Researcher: How does a binder grip a surface that mixes exposed hydrophobic side chains with many acidic ones? That is the problem on the addiction module toxin RelE from Lactobacillus, and we start from a 91-residue minibinder.

Target: MYEVFPEDTFIRDADHWSKVIPELWDEIDAVVAVMMETGNVPEEYNPHLLDNSNLNYAGYLEFHLLDGKVDLLVIYTKNSKKYTFRLVRLGSHQELIHNELK

Starting binder: MKIEWIDARIVLRGGRRGELRVSVTLDDGSVRRFRDPFRVRARGLSLSFRMQVFLFRSLEELAREEPELLSEEEIERLVEEFVEEARARRQ

This is the structural model for those sequences.
């Protein structure tokens, strides 16, 4: 039903983190399969809107990976009219949300 | 030199194994080939998503070998076009 498009930045982030988290791509595949089938991120990944305009990615969505054992999140968007998700970035809150982006 | 054709396919081998393949045909007739073996898991199977990732990686590798052939923007556009074409065929 939905398509999920990984942006090049997401792929590079995930490849970087997969060097230290060998199961990372398996978990990404699992959550993506549910997103495609249902049009939603499963609630155990705590999806929510980033709504602080003083921080990076205000207006984007995020969900958390690895059950919070590691501070690792995915920045994404959803377009309900086109039935698409875009995966934008993967990383820690400090690295993606709080630090200045280049 | 220009890309004339991209062929992306999923090849299933016996059991729960398979291979993603990308072949890029250039306008001089030469072909560059990329392969990514995979194993089907009980959960989280999204071969279309994995093909998008693999196509991006294959085109990035080609661009490293042939810098004049592809830019970053062209790679993104080609991956998106592949997905849209595959989607249209499934209609």

Modeller: All structures and binding effects here are predictions and may be mistaken. The binder's first helix lays Phe49, Val53 and Phe56 against the target, while its second helix reaches the target's strand around Glu3 and Phe5. Each round changes the binder and is compared with the parent sequence, the best so far.

Researcher: What does Gly44Asp + Gln52Tyr do?

Modeller: It is predicted to be harmless, ranking about level, so the parent stays. Tyr52 keeps glutamine's contact with target Pro6 and adds a hydrogen bond to target Glu3, while Asp44 finds no steady partner. Binder Arg41 and Glu72 lose their salt bridges, which may cancel any gain.

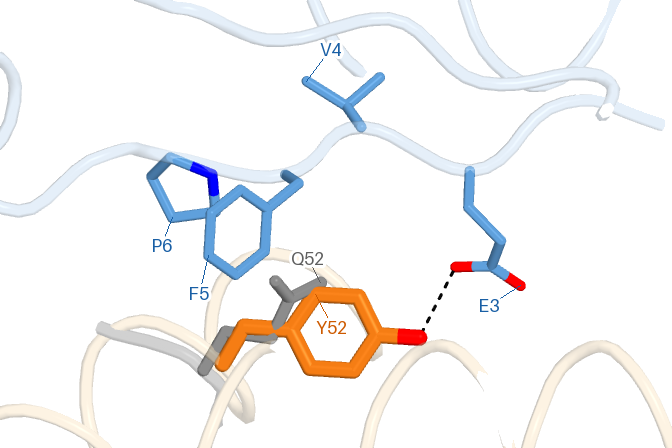
Gln52Tyr beside target Glu3, Phe5 and Pro6, with the old side chain gray, the new orange and the target blue. Only one of the repeated predictions is pictured each time, with dashes for its possible hydrogen bonds; the text counts only contacts that most of the models share.

Researcher: And Phe49Met + Glu60Gln + Arg87Tyr?

Modeller: That ranks worse, with no reliable pose. In the parent, Phe49 fills a hydrophobic patch of target Val4, Pro6, Trp25, Ile28, Val32 and Leu87, which flexible methionine may fill less well. Gln60 also gives up the charge that pairs with target Arg12, so blame is uncertain.

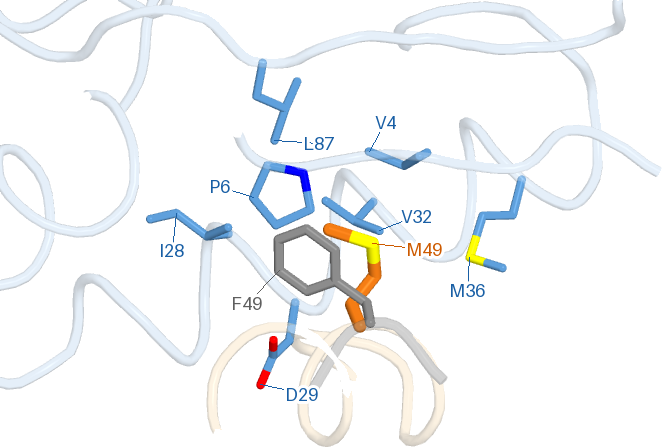
Phe49Met laid onto the earlier pose, near target Val4, Ile28, Val32 and Leu87.

Researcher: What about Ser46Tyr + Glu76Arg + Arg87Tyr?

Modeller: The ranking hardly moves, and the parent stands. Tyr46 rests on target Met36, which serine only grazed, and Arg76 turns a like-charge encounter with target Asp8 into a salt bridge. Tyr87 still touches target Glu3 but loses arginine's hydrogen bond to the backbone of target Lys82. Gains and losses may balance.

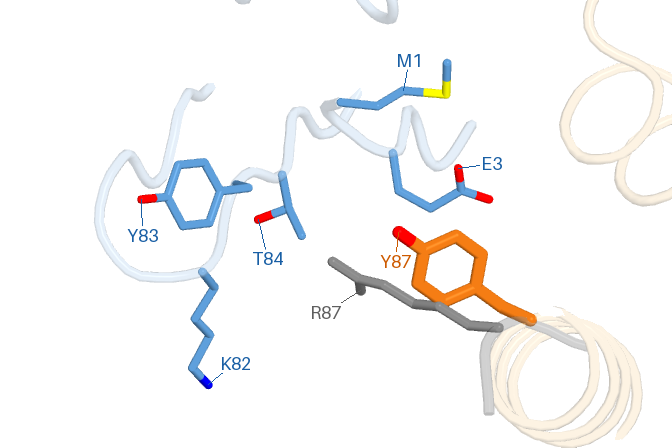
Arg87Tyr near target Glu3 and Lys82.

Researcher: How does Phe56Leu + Glu76Asp fare?

Modeller: It underperforms in silico and cannot be placed confidently. Phe56 covers target Asp8 and Ile11, and leucine offers a smaller surface. Asp76 keeps a negative charge where the parent lies near target Asp8. Either could matter.

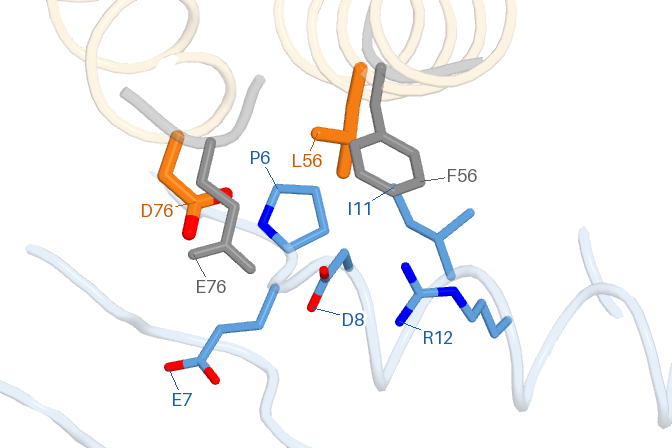
Phe56Leu + Glu76Asp near target Asp8 and Ile11.

Researcher: Then Phe49Ala + Gln52Phe + Phe56Asp?

Modeller: This is predicted to be harmful, and the pose is uncertain. Alanine would leave the hydrophobic patch largely empty, and Asp56 would put an acid beside target Asp8. A new ring at 52, by target Pro6, apparently cannot compensate.

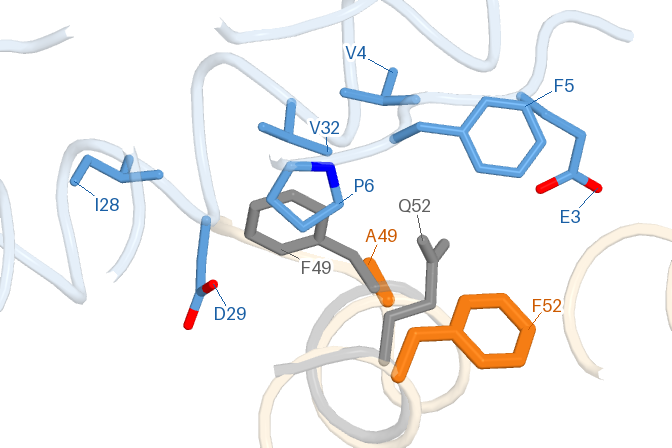
Phe49Ala + Gln52Phe laid onto the earlier pose, near target Val4, Pro6 and Val32.

Researcher: What of Phe49Ala + Val53Ala + Glu60Arg?

Modeller: It ranks worse and yields no trustworthy pose. Besides losing the Phe49 ring, it trims Val53, which lies against target Ile11 and Trp25. Arg60 would also face target Arg12, plausibly replacing attraction with repulsion.

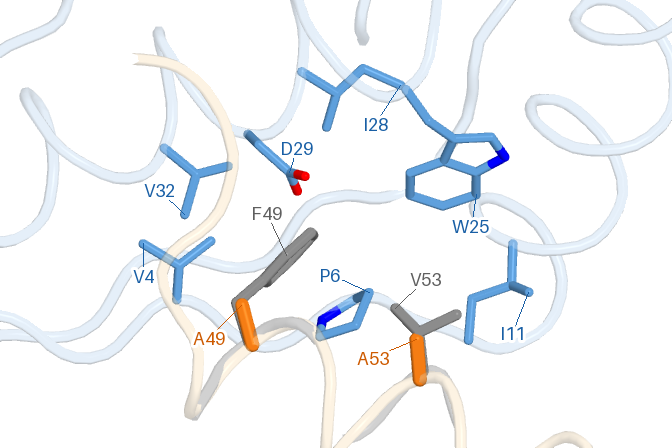
Phe49Ala + Val53Ala laid onto the earlier pose, near target Ile11, Trp25 and Ile28.

Researcher: And Gln52His alone?

Modeller: It outperforms in silico and becomes the parent. Histidine touches target Pro6 as glutamine did, but its flat ring may sit better against proline. Binder Glu72 is also no longer close to target Asp8. With only one change, the credit belongs to His52.

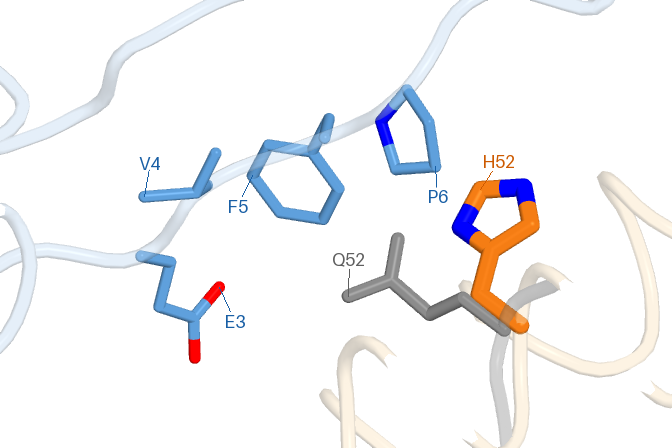
Gln52His near target Phe5 and Pro6.

Researcher: What happens with Gly44Phe + Arg87Ser?

Modeller: The pair ranks worse. In this parent, Arg87 forms a salt bridge with target Glu3 and leans on target Phe5, whereas short, neutral serine only brushes Phe5. Phe44 makes no lasting contact. The lost bridge is a likely cause, though it isn't isolated.

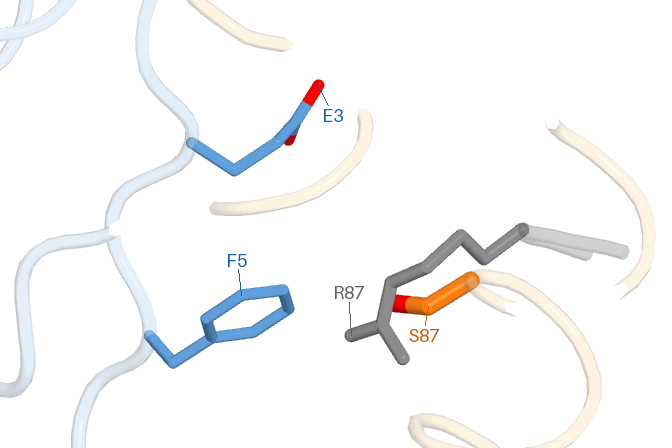
Arg87Ser near target Glu3 and Phe5.

Researcher: How about His52Tyr + Arg57Ala + Arg90Leu?

Modeller: That is predicted to be very harmful, with no dependable pose. Arg57 pairs with target Asp15 and touches target Trp25, while Arg90 pairs with target Glu3. Tyr52 was tolerated in the first round, so I suspect the loss of these positive charges.

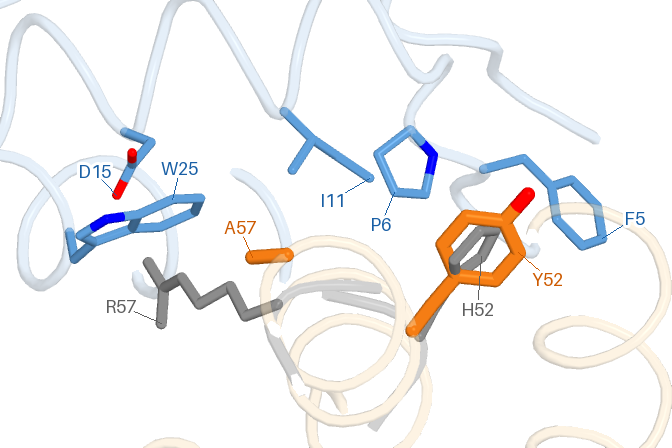
His52Tyr + Arg57Ala near target Pro6, Asp15 and Trp25.

Researcher: And Phe49Leu + Glu72Lys?

Modeller: It ranks far worse, and its placement is unclear. Leucine is hydrophobic but lacks the broad face that phenylalanine brings to the patch. Lys72 also reverses a charge that pairs with target Arg12.

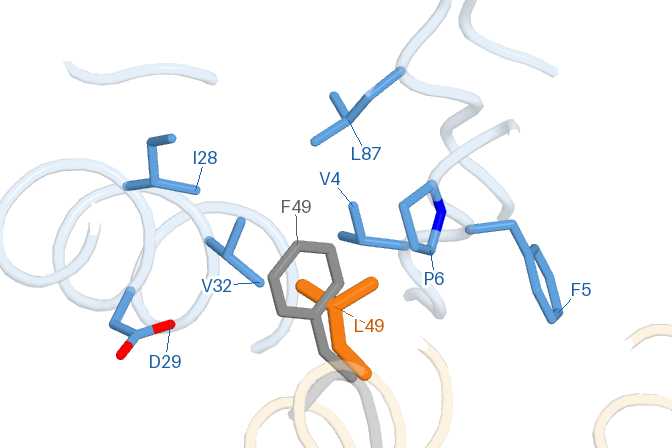
Phe49Leu laid onto the earlier pose, near target Val4, Ile28 and Val32.

Researcher: What about Phe49Leu + His52Arg?

Modeller: This underperforms badly in silico, again without a credible pose. Leu49 is common to both rounds, which points toward the missing phenylalanine. However, Arg52 also removes the ring against target Pro6.

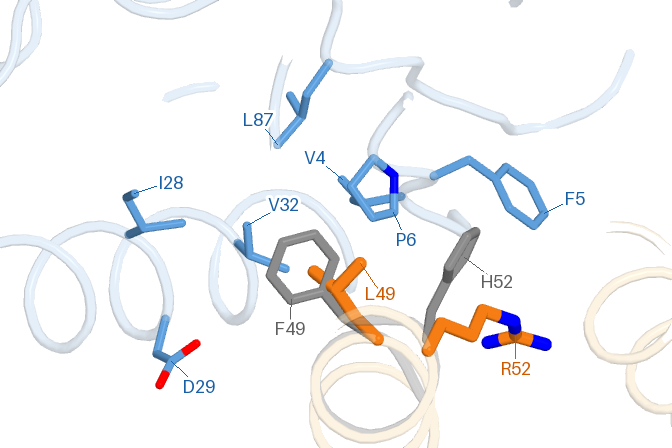
Phe49Leu + His52Arg laid onto the earlier pose, near target Pro6, Val32 and Leu87.

Researcher: What comes of Glu60Asp + Glu76Lys?

Modeller: It is predicted to be helpful, and both changes carry forward. Asp60 keeps the salt bridge to target Arg12 with a shorter side chain. Lys76 removes an acid from beside target Asp8, though it only skims target Glu7. Less repulsion is plausible, but Arg76 brought no net gain in different company, so Asp60 may contribute.

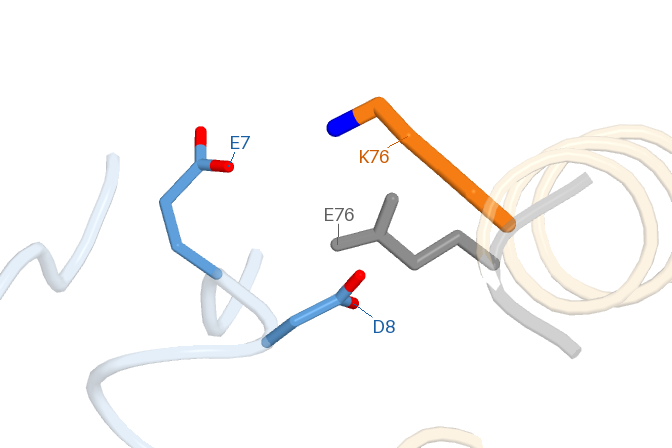
Glu76Lys near target Glu7 and Asp8.

Researcher: And Leu45Trp + Phe56Tyr?

Modeller: They rank far worse. Tyr56 still covers target Asp8 and Ile11 and even hydrogen-bonds to target Arg12. But Trp45 loses leucine's contact with target Asp29, binder Arg43 lets go of target Glu27 and Ala30, and binder Glu72 approaches target Asp8. Bulky tryptophan may disturb the fit, though the contacts don't clearly explain so large a drop.

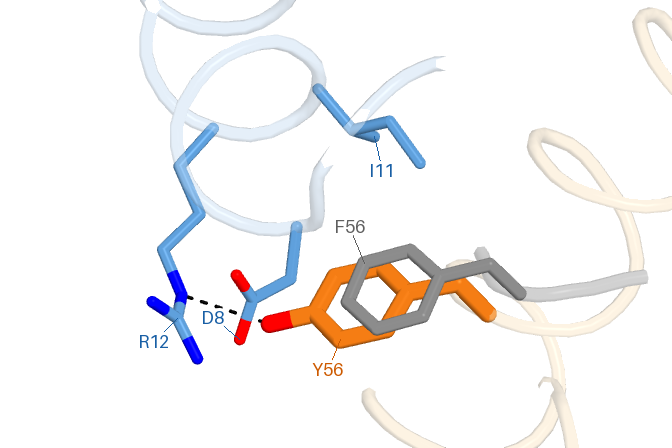
Phe56Tyr near target Asp8, Ile11 and Arg12.

Researcher: How does Phe49Val + Phe56Met + Arg87Gln do?

Modeller: It is predicted to be strongly harmful, and no pose is convincing. Both phenylalanine rings leave their hydrophobic partners, and neutral Gln87 cannot keep the salt bridge to target Glu3. Each loss could contribute.

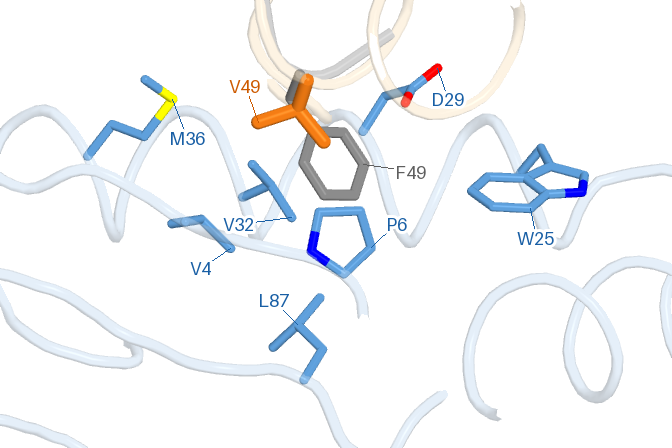
Phe49Val laid onto the earlier pose, near target Val4, Trp25 and Val32.

Researcher: What about Leu45Ser + Ser46Ile + Ala63Lys?

Modeller: The set outperforms in silico and is the new parent. Position 46 shifts from target Met36 to target Val32, a good hydrophobic match for isoleucine. Ser45 leaves target Asp29 and just grazes target Met1 and Met36, while position 63 stays out of contact. Binder Arg87 gains target Phe5, but Arg41 and Arg43 lose salt bridges. Ile46 may extend the packing enough to outweigh that.

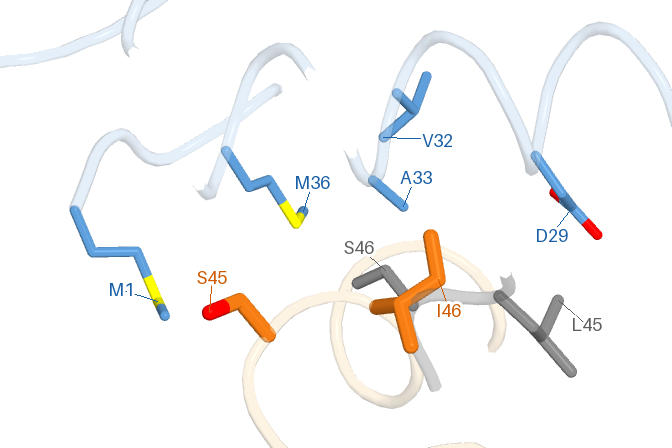
Leu45Ser + Ser46Ile near target Asp29, Val32 and Met36.

Researcher: And Asp36Glu + Gly44Glu + Ser48Asp?

Modeller: This ranks better and is kept. None of these positions steadily touches the target, before or after. Elsewhere, binder Arg41 regains its bridge to target Asp26, and Arg57 settles against target Ile11 and Asp15. The effect may be indirect, perhaps through a steadier first helix.

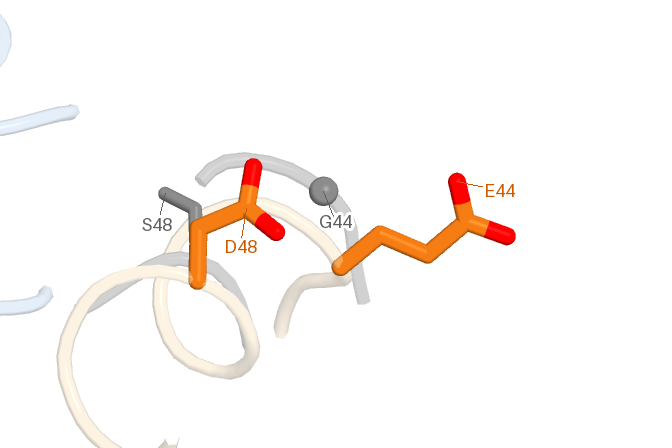
Gly44Glu + Ser48Asp, with no target residue close enough to draw.

Researcher: What does Arg50Glu + Arg57Tyr + Lys76Arg give?

Modeller: It underperforms severely in silico, leaving the pose in doubt. In the parent, these positions pair with target Asp29, Asp15 and Asp8 respectively. Arg76 keeps its charge, so the likelier culprits are Glu50, which would face another acid, and neutral Tyr57.

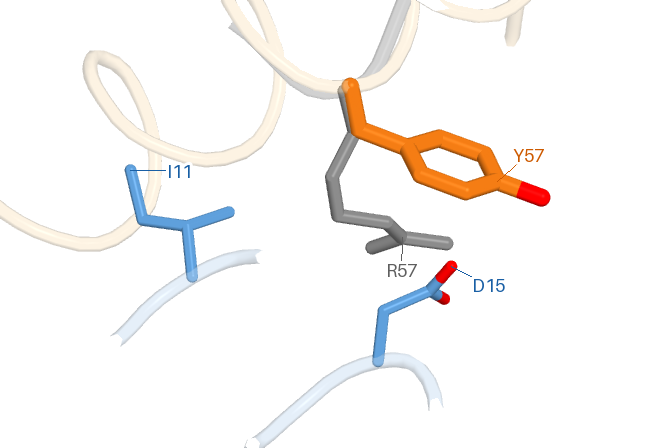
Arg57Tyr laid onto the earlier pose, near target Ile11 and Asp15.

Researcher: And Gly18Val + Glu61Arg?

Modeller: That is predicted to be helpful and is retained. Neither position has a steady target partner in either form, and binder Arg57 loses some packing against target Ile11 and Asp15. Valine may suit its strand better than glycine, but the contacts don't explain the gain.

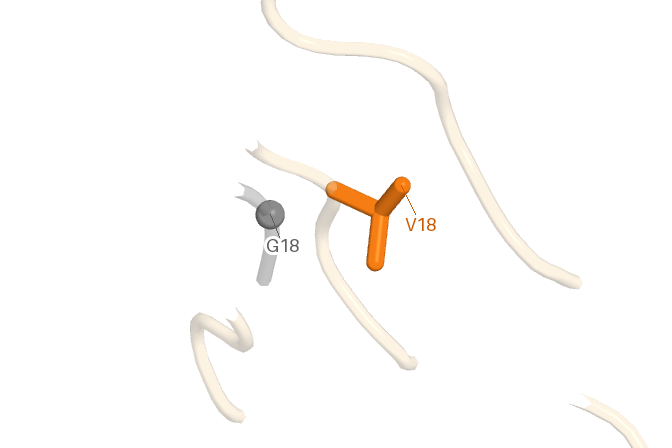
Gly18Val, with no target residue near enough to draw.

Researcher: Which design is best overall?

Modeller: This last parent, which ranks far better than the start and has a confidently predicted interface. It carries Gly18Val + Asp36Glu + Gly44Glu + Leu45Ser + Ser46Ile + Ser48Asp + Gln52His + Glu60Asp + Glu61Arg + Ala63Lys + Glu76Lys.

Final binder: MKIEWIDARIVLRGGRRVELRVSVTLDDGSVRRFREPFRVRARESILDFRMHVFLFRSLDRLKREEPELLSEEEIKRLVEEFVEEARARRQ

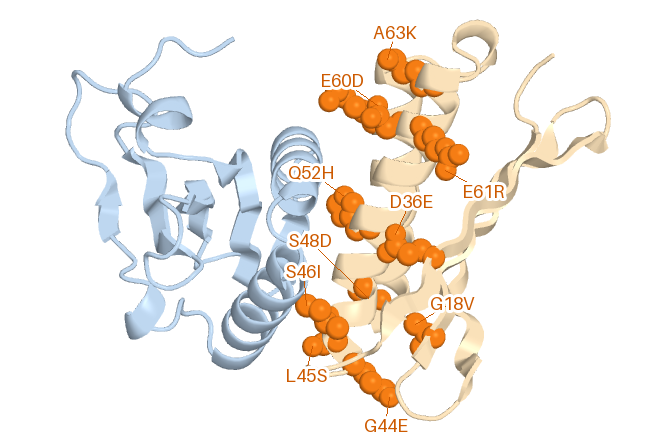
The final complex, target pale blue and binder pale orange, with side chains that differ from the start as orange spheres.

Researcher: So what does this target want from a binder?

Modeller: The predictions favor a hydrophobic core along the first helix: Phe49 in the patch around target Ile28 and Val32, Val53 and Phe56 over target Ile11, Ile46 against target Val32, and His52 on target Pro6. The second helix adds Val83 against target Phe5.

Around that core they favor complementary charges. Binder Arg41, Arg43, Arg50, Arg57 and Lys76 meet target Asp26, Glu37, Asp29, Asp15 and Asp8 respectively, and Arg87 and Arg90 share target Glu3. Target Arg12 calls for acids, supplied by Asp60 and Glu72.

They argue against replacing either phenylalanine, reversing paired charges or removing the arginines that meet target Asp15 and Glu3 together. Every variant lacking Phe49 or Phe56 ranks worse, although each carries other changes too, so these warnings remain inferences.